# Nanobody variants against a Sphingomonadales toxin

The target is a toxin from Sphingomonadales.

Target sequence: MELLPGAIADLDSIYAYSVEQWGVEQAEVYLRALNARMQGLRRFPALGTAQDALHPGLRRIGEGSHSIYYLVRENTVLVVRVLHDRMDTKRARFTLQQPGLAYRAEI

Starting nanobody, numbered sequentially along the chain: QLQLVESGGGLVQAGGSMRLSCAASGTIDGRPMGWHRQAPGKQRELVAKIKLRYASYDDSVKGRFTISRDNTKNTVYLQMNSLKVEDTAVYYCAAYDLFTGPIEYWGQGTQVTVSS

Backbone model:
């Protein structure tokens, strides 16, 4: 599983908001829940719903108040964005060509 | 595979300042990073950790030490001010998993010696 730079930035914003609202301990719990959902996609990559209108091959799965937007590659799941459920997806960007390098999660 | 190389250690007088650097062989963007130290006869202990935009510190160094990162240079820093003799240790750079928290990679360490 890999996180693209946009997904890393989204998680940074989620973590910052969660720390401010609920404190570090609960922010860590929420971040682990997002990770657990993302890790489940390694075993069941087709579990989310198709979002081809936003980007060819894009899929979405929910966790808490957020939607995980991802692509399936031969040997990995690429997490493209992690957006709040209330966000207007027409304004969001879902490109693979992002500045920076992907984060690779180890087993 | 990520390799971490510390530099900037040495001898410094009490009350002085020193900056440690940790150069990574690859991207550290999104990866929590930290500094640990091991004094003679003691266990290795966490000194400072940076996770996303948040830094945390051991109580013994709060207000004196600052952890920072430059993702464009794949480098983590530890600025150490108002150094004390008890800060004498080998300082190790560490890289963590973003989600689970265990240390995945260690540097070789750099010696910091604070003389009175």
């Amino acid at each position: 599983m890999e996180l693209l730079p946009g997904a890393i930035a989204d998680l940074d914003s989620i973590y910052a908001y969660s720390v401010e609202q609920w404190g570090v301990e609960q922010a860590e719990v929420y971040l682990r829940a997002l990770n657990a959902r993302m890790q489940g996609l390694r075993r069941f990559p087709a579990l989310g719903t198709a979002q081809d209108a936003l980007h060819p091959g894009l899929r979405r799965i929910g966790e808490g108040s957020h939607s995980i937007y991802y692509l399936v590659r031969e040997n990995t799941v690429l997490v493209v964005r992690v957006l709040h459920d209330r966000m207007d997806t027409k304004r969001a960007r879902f490109t693979l060509q992002q500045p920076g390098l992907a984060y690779r999660a180890e087993i | 595979q990520l390799q971490l190389v510390e530099s900037g250690g040495g001898l410094v007088q009490a009350g002085g300042s020193m900056r440690l650097s940790c150069a990574a062989s690859g991207t550290i963007d999104g990866r929590p990073m930290g500094w640990h130290r091991q004094a003679p006869g003691k266990q290795r202990e966490l000194v400072a950790k940076i996770k996303l935009r948040y830094a945390s510190y051991d109580d013994s160094v709060k207000g004196r030490f600052t952890i920072s990162r430059d993702n464009t240079k794949n480098t983590v820093y530890l600025q150490m001010n108002s150094l004390k003799v008890e800060d004498t240790a080998v300082y190790y750079c560490a890289a963590y998993d973003l989600f689970t928290g265990p240390i995945e990679y260690w540097g070789q360490g750099t010696q910091v010696t604070v003389s009175s």

All structures and binding outcomes here are computed predictions, with no affinity measurements behind them.

## 1. Y96A

Y96A, in the binder's CDR3, is expected to hurt badly compared with the starting design. Tyr96 only grazes target Tyr103, yet with alanine the model cannot place the binder reliably. So light a contact does not explain the loss, though the ring may support the loop in this sequence. The starting design remains the current lead.

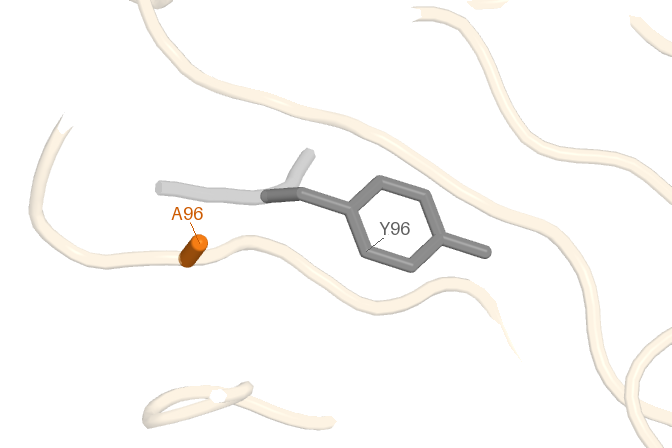
Y96A is shown with no target residue near enough to draw; close-ups use gray for the old side chain, orange for the new and blue for the target. Throughout, dashed lines are the polar contacts of just the one model drawn; some don't hold up in repeat predictions, and the text doesn't count them.

## 2. R31I

The CDR1 change R31I scores about level with the current lead and is not kept. Arg31 rests against target Tyr103, whereas isoleucine makes no lasting contact. Binder Phe99 picks up packing against that same tyrosine, which may offset the loss.

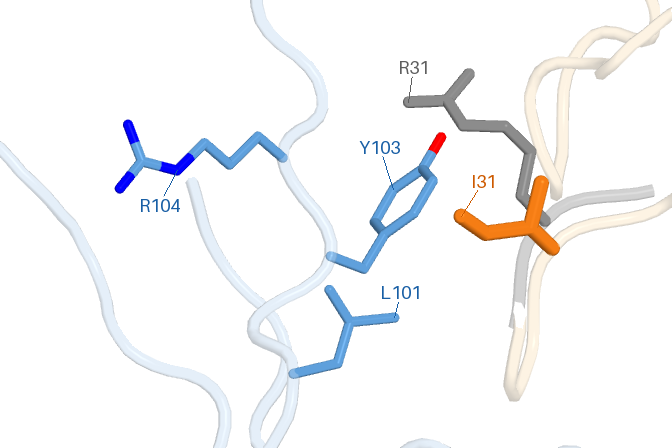
R31I is shown with target Leu101, Tyr103 and Arg104.

## 3. R53I, Y54R and Y105R

This variant combines R53I and Y54R in CDR2 with Y105R in CDR3, and the predicted effect is strongly negative. In the current lead, Arg53 forms a salt bridge with target Asp12, Tyr54 lies against target Tyr15, Ala16 and Val19, and Tyr105 has no stable partner. The variant yields no dependable complex. Removing a charge pair and placing a charge on a largely nonpolar patch could both be costly, but their effects cannot be separated here.

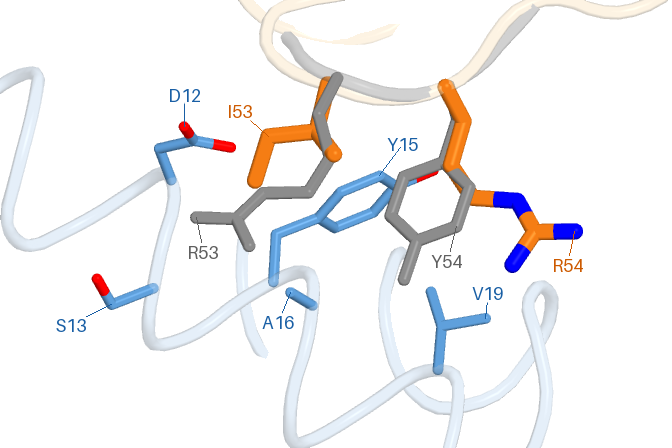
R53I and Y54R are overlaid on the lead's pose, with target Asp12, Ser13, Tyr15, Ala16 and Val19.

## 4. R53L

With R53L alone, the nanobody is much less likely to bind, by the model. Arg53 pairs with target Asp12 and touches target Ala16, and the leucine variant has no well-defined placement. Leucine offers nonpolar surface but cannot complement a carboxylate, which suggests that the charge pair matters.

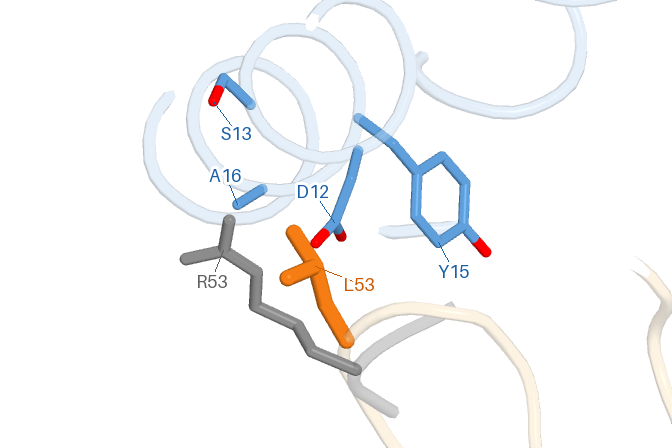
R53L is laid onto the lead's pose beside target Asp12, Ser13, Tyr15 and Ala16.

## 5. Y105W

Y105W, in CDR3, is computed to be favorable, and the variant becomes the current lead. Neither tyrosine nor tryptophan holds a persistent contact with the target, so the contacts do not account for the gain. An effect of the larger ring on the loop's own packing is one possibility.

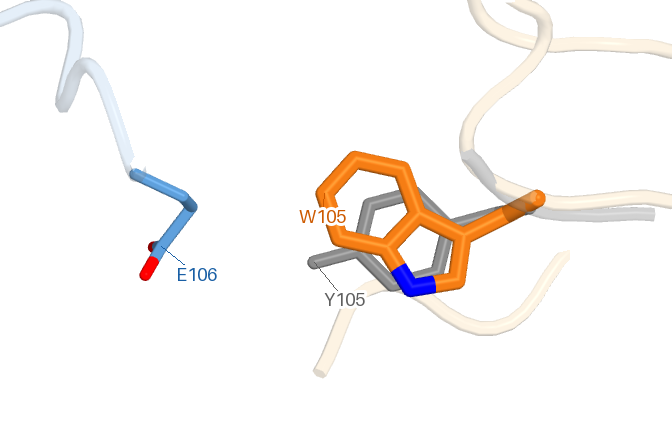
Y105W is shown with target Glu106.

## 6. Y96A

Y96A, now made alongside binder Trp105, scores far below the current lead. Tyr96 again just brushes target Tyr103, and removing the ring again leaves the binding geometry unresolved. Whatever the tyrosine contributes, Trp105 does not appear to replace it.

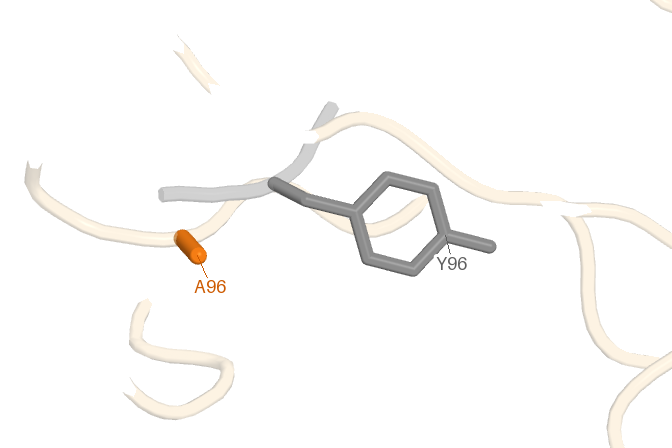
Y96A is shown with no target residue within drawing range.

## 7. P102E

The CDR3 change P102E is expected to help, and it joins Y105W in the current lead. This position has no consistent target contact before or after, so the cause is unclear. Replacing proline frees the backbone, and glutamate adds a negative charge; either might act indirectly.

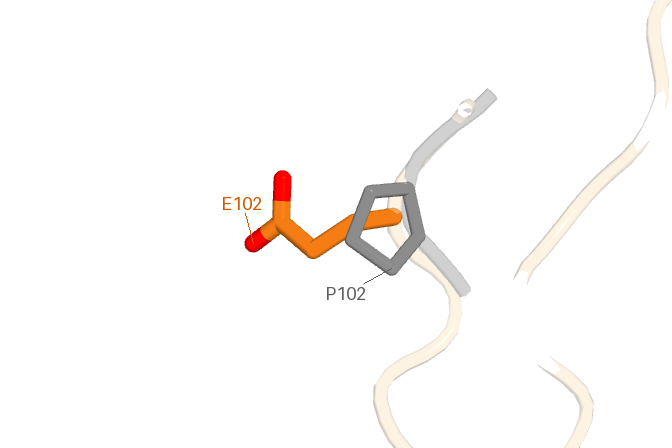
P102E appears alone, as no target residue lies close enough to be drawn.

## 8. R53A

The predicted effect of R53A, in CDR2, is large and negative. Alanine keeps the backbone hydrogen bond to target Asp12 but loses the salt bridge and the packing against target Asp12 and Ala16. A hydrogen bond gained between binder Asp97 and target Tyr103 does not make up the difference. The value of position 53 thus seems to lie largely in its side chain.

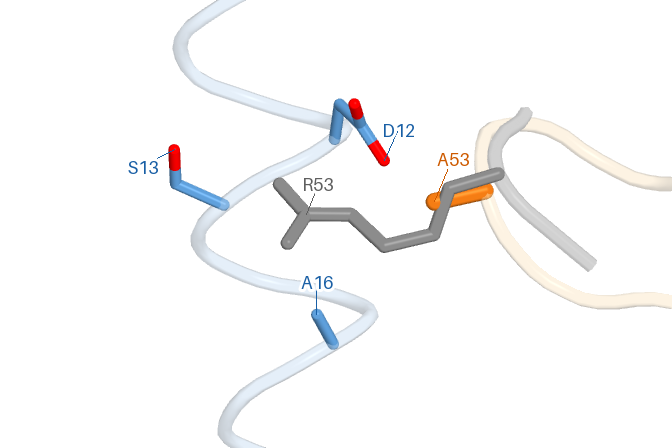
R53A is shown with target Asp12, Ser13 and Ala16.

## 9. T27I, L52D and F99Y

Together, T27I in CDR1, L52D in CDR2 and F99Y in CDR3 are computed to be highly unfavorable. In the current lead, Thr27 touches target Leu101, Leu52 sits against target Asp12 and Tyr15, and Phe99 nestles among target Leu3, Leu11, Leu31, Asn35 and Met38. No convincing complex emerges for the variant. The new aspartate may repel target Asp12, and the new hydroxyl may suit a mostly hydrophobic pocket poorly, but no single change can be blamed.

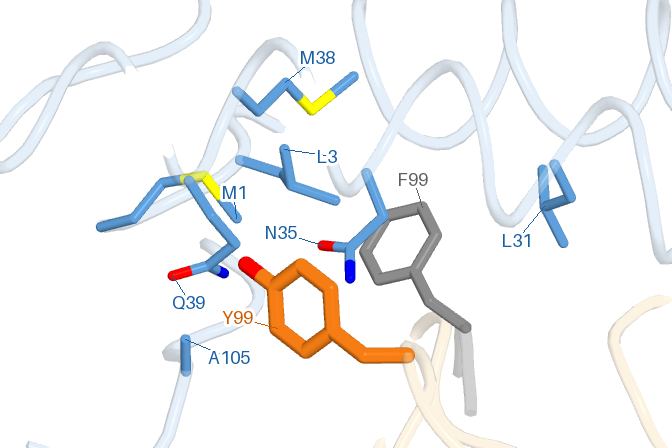
F99Y is overlaid on the lead's pose among target residues including Leu3, Leu31, Asn35 and Met38.

## 10. L52I

L52I, in CDR2, scores far below the current lead. Leu52 fits against Asp12 and Tyr15 on a target helix, while the isoleucine variant cannot be positioned with confidence. The two side chains match in size and are both hydrophobic, so shape is the likely issue: isoleucine branches nearer the backbone.

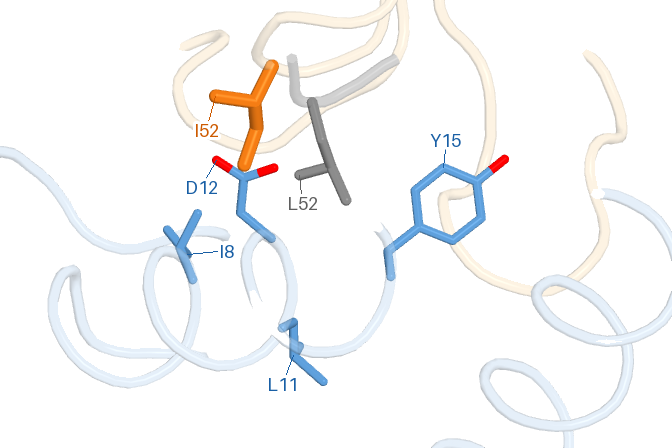
L52I is superimposed on the lead's pose with target Ile8, Leu11, Asp12 and Tyr15.

## 11. Y54L, Y96A and D97N

Combining Y54L in CDR2 with Y96A and D97N in CDR3 makes the nanobody more likely to bind, by the model, and all three changes enter the current lead. Leu54 retains the packing against target Tyr15 and Val19 but gives up target Ala16. Ala96 loses the faint contact with target Tyr103. Asn97 skims that tyrosine, as Asp97 does, and also target Glu106. Elsewhere, binder Arg53 gains a hydrogen bond to target Ser13.

The credit belongs to the set. Since Y96A alone is strongly unfavorable in variants 1 and 6, its effect appears to depend on the accompanying changes.

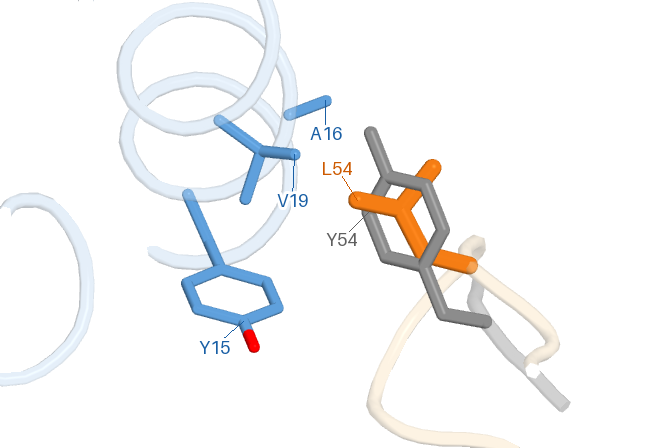
Y54L is shown with target Tyr15, Ala16 and Val19.

## 12. N97M

N97M, in CDR3, is expected to hurt severely. Asn97 makes only glancing contact with target Tyr103 and Glu106, yet methionine leaves the model without a trustworthy arrangement. Those contacts explain little. A short polar residue such as aspartate or asparagine may help shape the loop that presents binder Leu98 and Phe99.

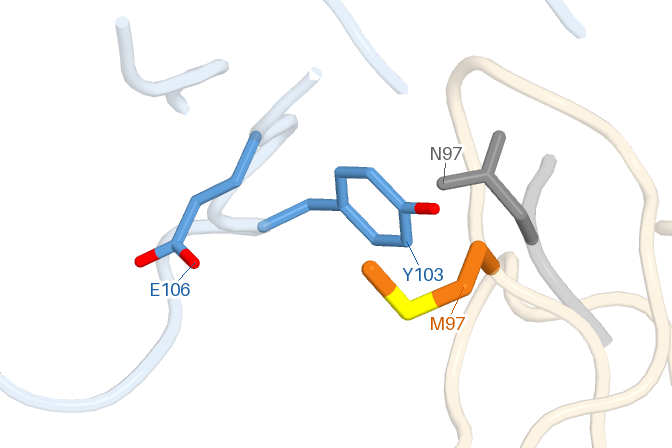
N97M is laid onto the lead's pose near target Tyr103 and Glu106.

## 13. L52I

Made on the updated lead, L52I has a strongly negative predicted effect. Leu52 still lies against target Asp12 and Tyr15, and isoleucine again gives no reliable complex. The preference for leucine holds with either tyrosine or leucine at binder position 54.

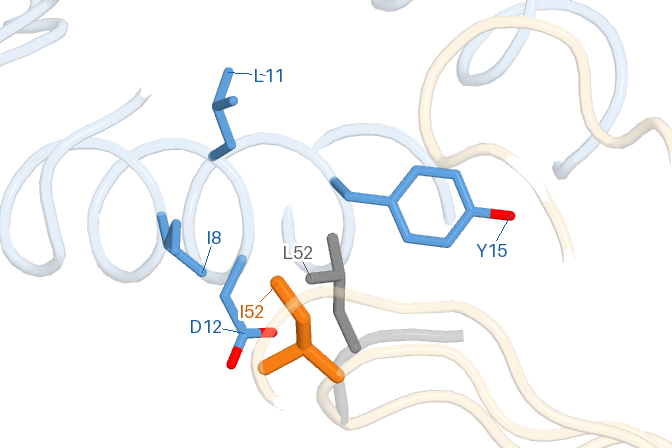
L52I is overlaid on the lead's pose beside target Ile8, Leu11, Asp12 and Tyr15.

## 14. L98E

The CDR3 change L98E is computed to be very unfavorable. Leu98 both leans on target Tyr103 and forms a backbone hydrogen bond with it, while the glutamate variant finds no settled position. Glutamate could in principle keep a backbone bond, so the probable cost is a charge where nonpolar packing is needed.

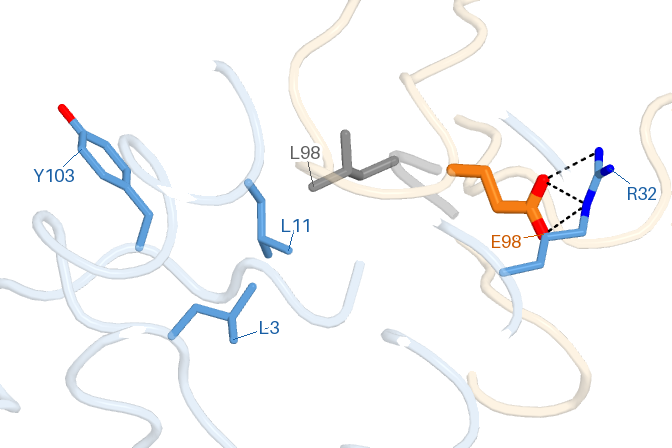
L98E is shown with target Leu3, Leu11, Arg32 and Tyr103.

## 15. R53L

R53L, applied to the current lead, makes binding far less likely, by the model. Arg53 now supplies a hydrogen bond to target Ser13 as well as its contacts with target Asp12 and Ala16. A leucine side chain can form neither a salt bridge nor a hydrogen bond, which may be why the placement is again uncertain.

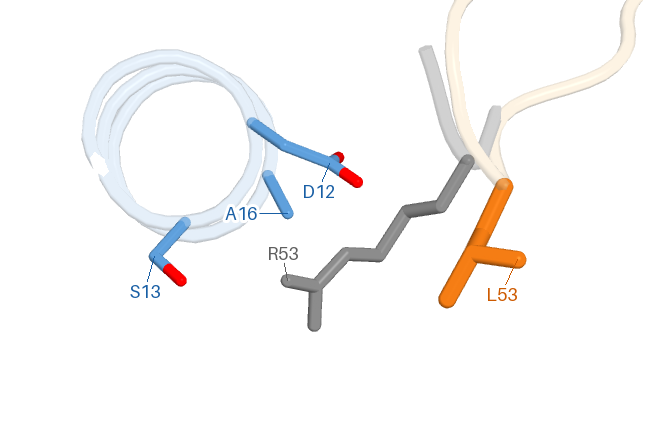
R53L is superimposed on the lead's pose with target Asp12, Ser13 and Ala16.

## 16. R53K

The R53K variant scores far below the current lead. Lysine preserves the backbone hydrogen bond to target Asp12 and the packing against target Asp12 and Ala16, but the salt bridge and the bond to target Ser13 disappear. Positive charge alone seems insufficient. Arginine's longer reach and flat guanidinium group, with several hydrogen bond donors, probably suit this site better.

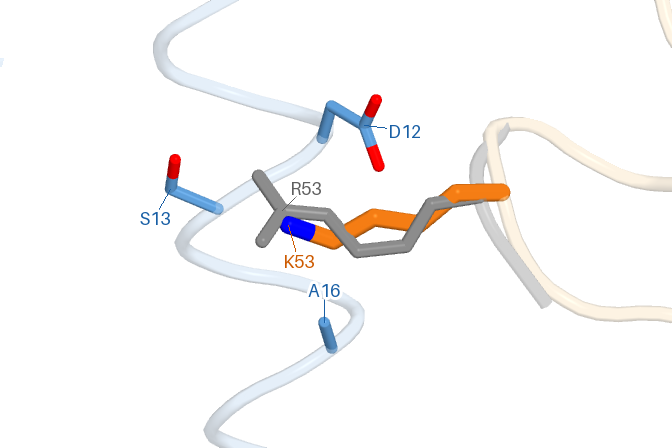
R53K is shown with target Asp12, Ser13 and Ala16.

## 17. F99Y

On its own, F99Y in CDR3 is expected to hurt greatly. Phe99 is surrounded by target Leu3, Leu11, Leu31, Asn35, Met38 and Ala105, and with tyrosine no clear binding mode is predicted. The only addition is a hydroxyl, suggesting that the pocket lacks either room or a well-placed polar partner for it.

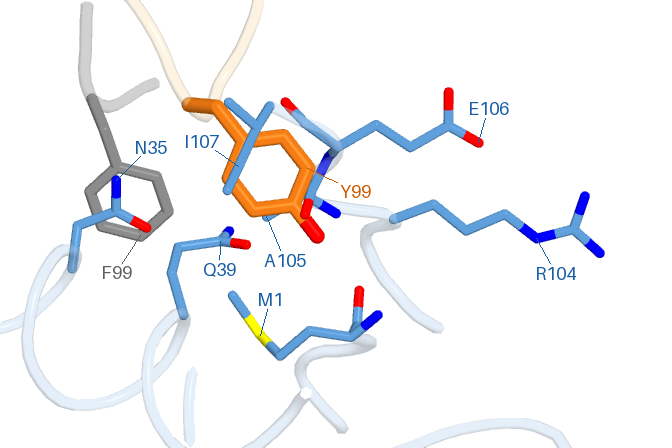
F99Y is laid onto the lead's pose among target residues including Met1, Asn35, Gln39 and Ala105.

## The final design

The best design is variant 11, which carries Y54L, Y96A, D97N, P102E and Y105W. It scores far above the starting design, and its interface is predicted with moderate confidence.

Final sequence: QLQLVESGGGLVQAGGSMRLSCAASGTIDGRPMGWHRQAPGKQRELVAKIKLRLASYDDSVKGRFTISRDNTKNTVYLQMNSLKVEDTAVYYCAAANLFTGEIEWWGQGTQVTVSS

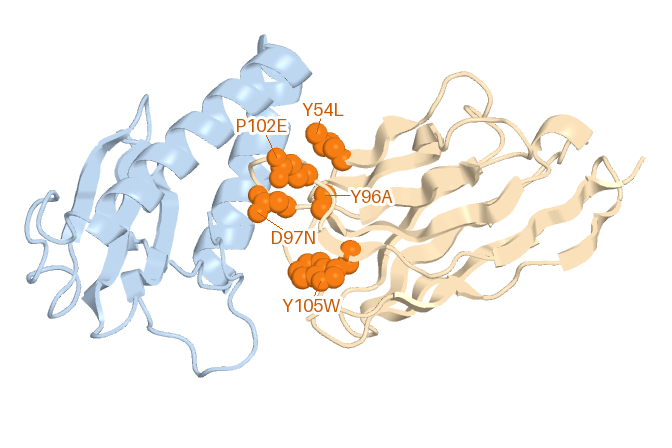
The whole final complex shows the target in pale blue and the binder in pale orange, with side chains that differ from the start as orange spheres.

## What the target wants from a binder

Along the target helix bearing Asp12, Ser13, Tyr15, Ala16 and Val19, the predictions favor a CDR2 with leucine at 52 and arginine at 53. Binder position 54 covers target Tyr15 and Val19 with either tyrosine or leucine. Binder Lys51 adds a salt bridge to target Glu28, although no variant tests it.

In CDR3, they favor phenylalanine at 99 for the mostly hydrophobic pocket, leucine at 98 against target Tyr103, and a short polar residue at 97. Binder Glu102 and Trp105 are favorable without lasting target contacts, while binder Arg31 can give way to isoleucine with little predicted effect.

The changes to avoid, by the model, are leucine, alanine or lysine at binder position 53, isoleucine at 52, methionine at 97, glutamate at 98 and tyrosine at 99. Alanine at 96 is tolerated only in the variant that also brings Leu54 and Asn97. At positions 52, 53 and 99 even close chemical relatives fare badly, so the predictions favor matching side-chain shape and hydrogen bonding as well as charge and hydrophobicity.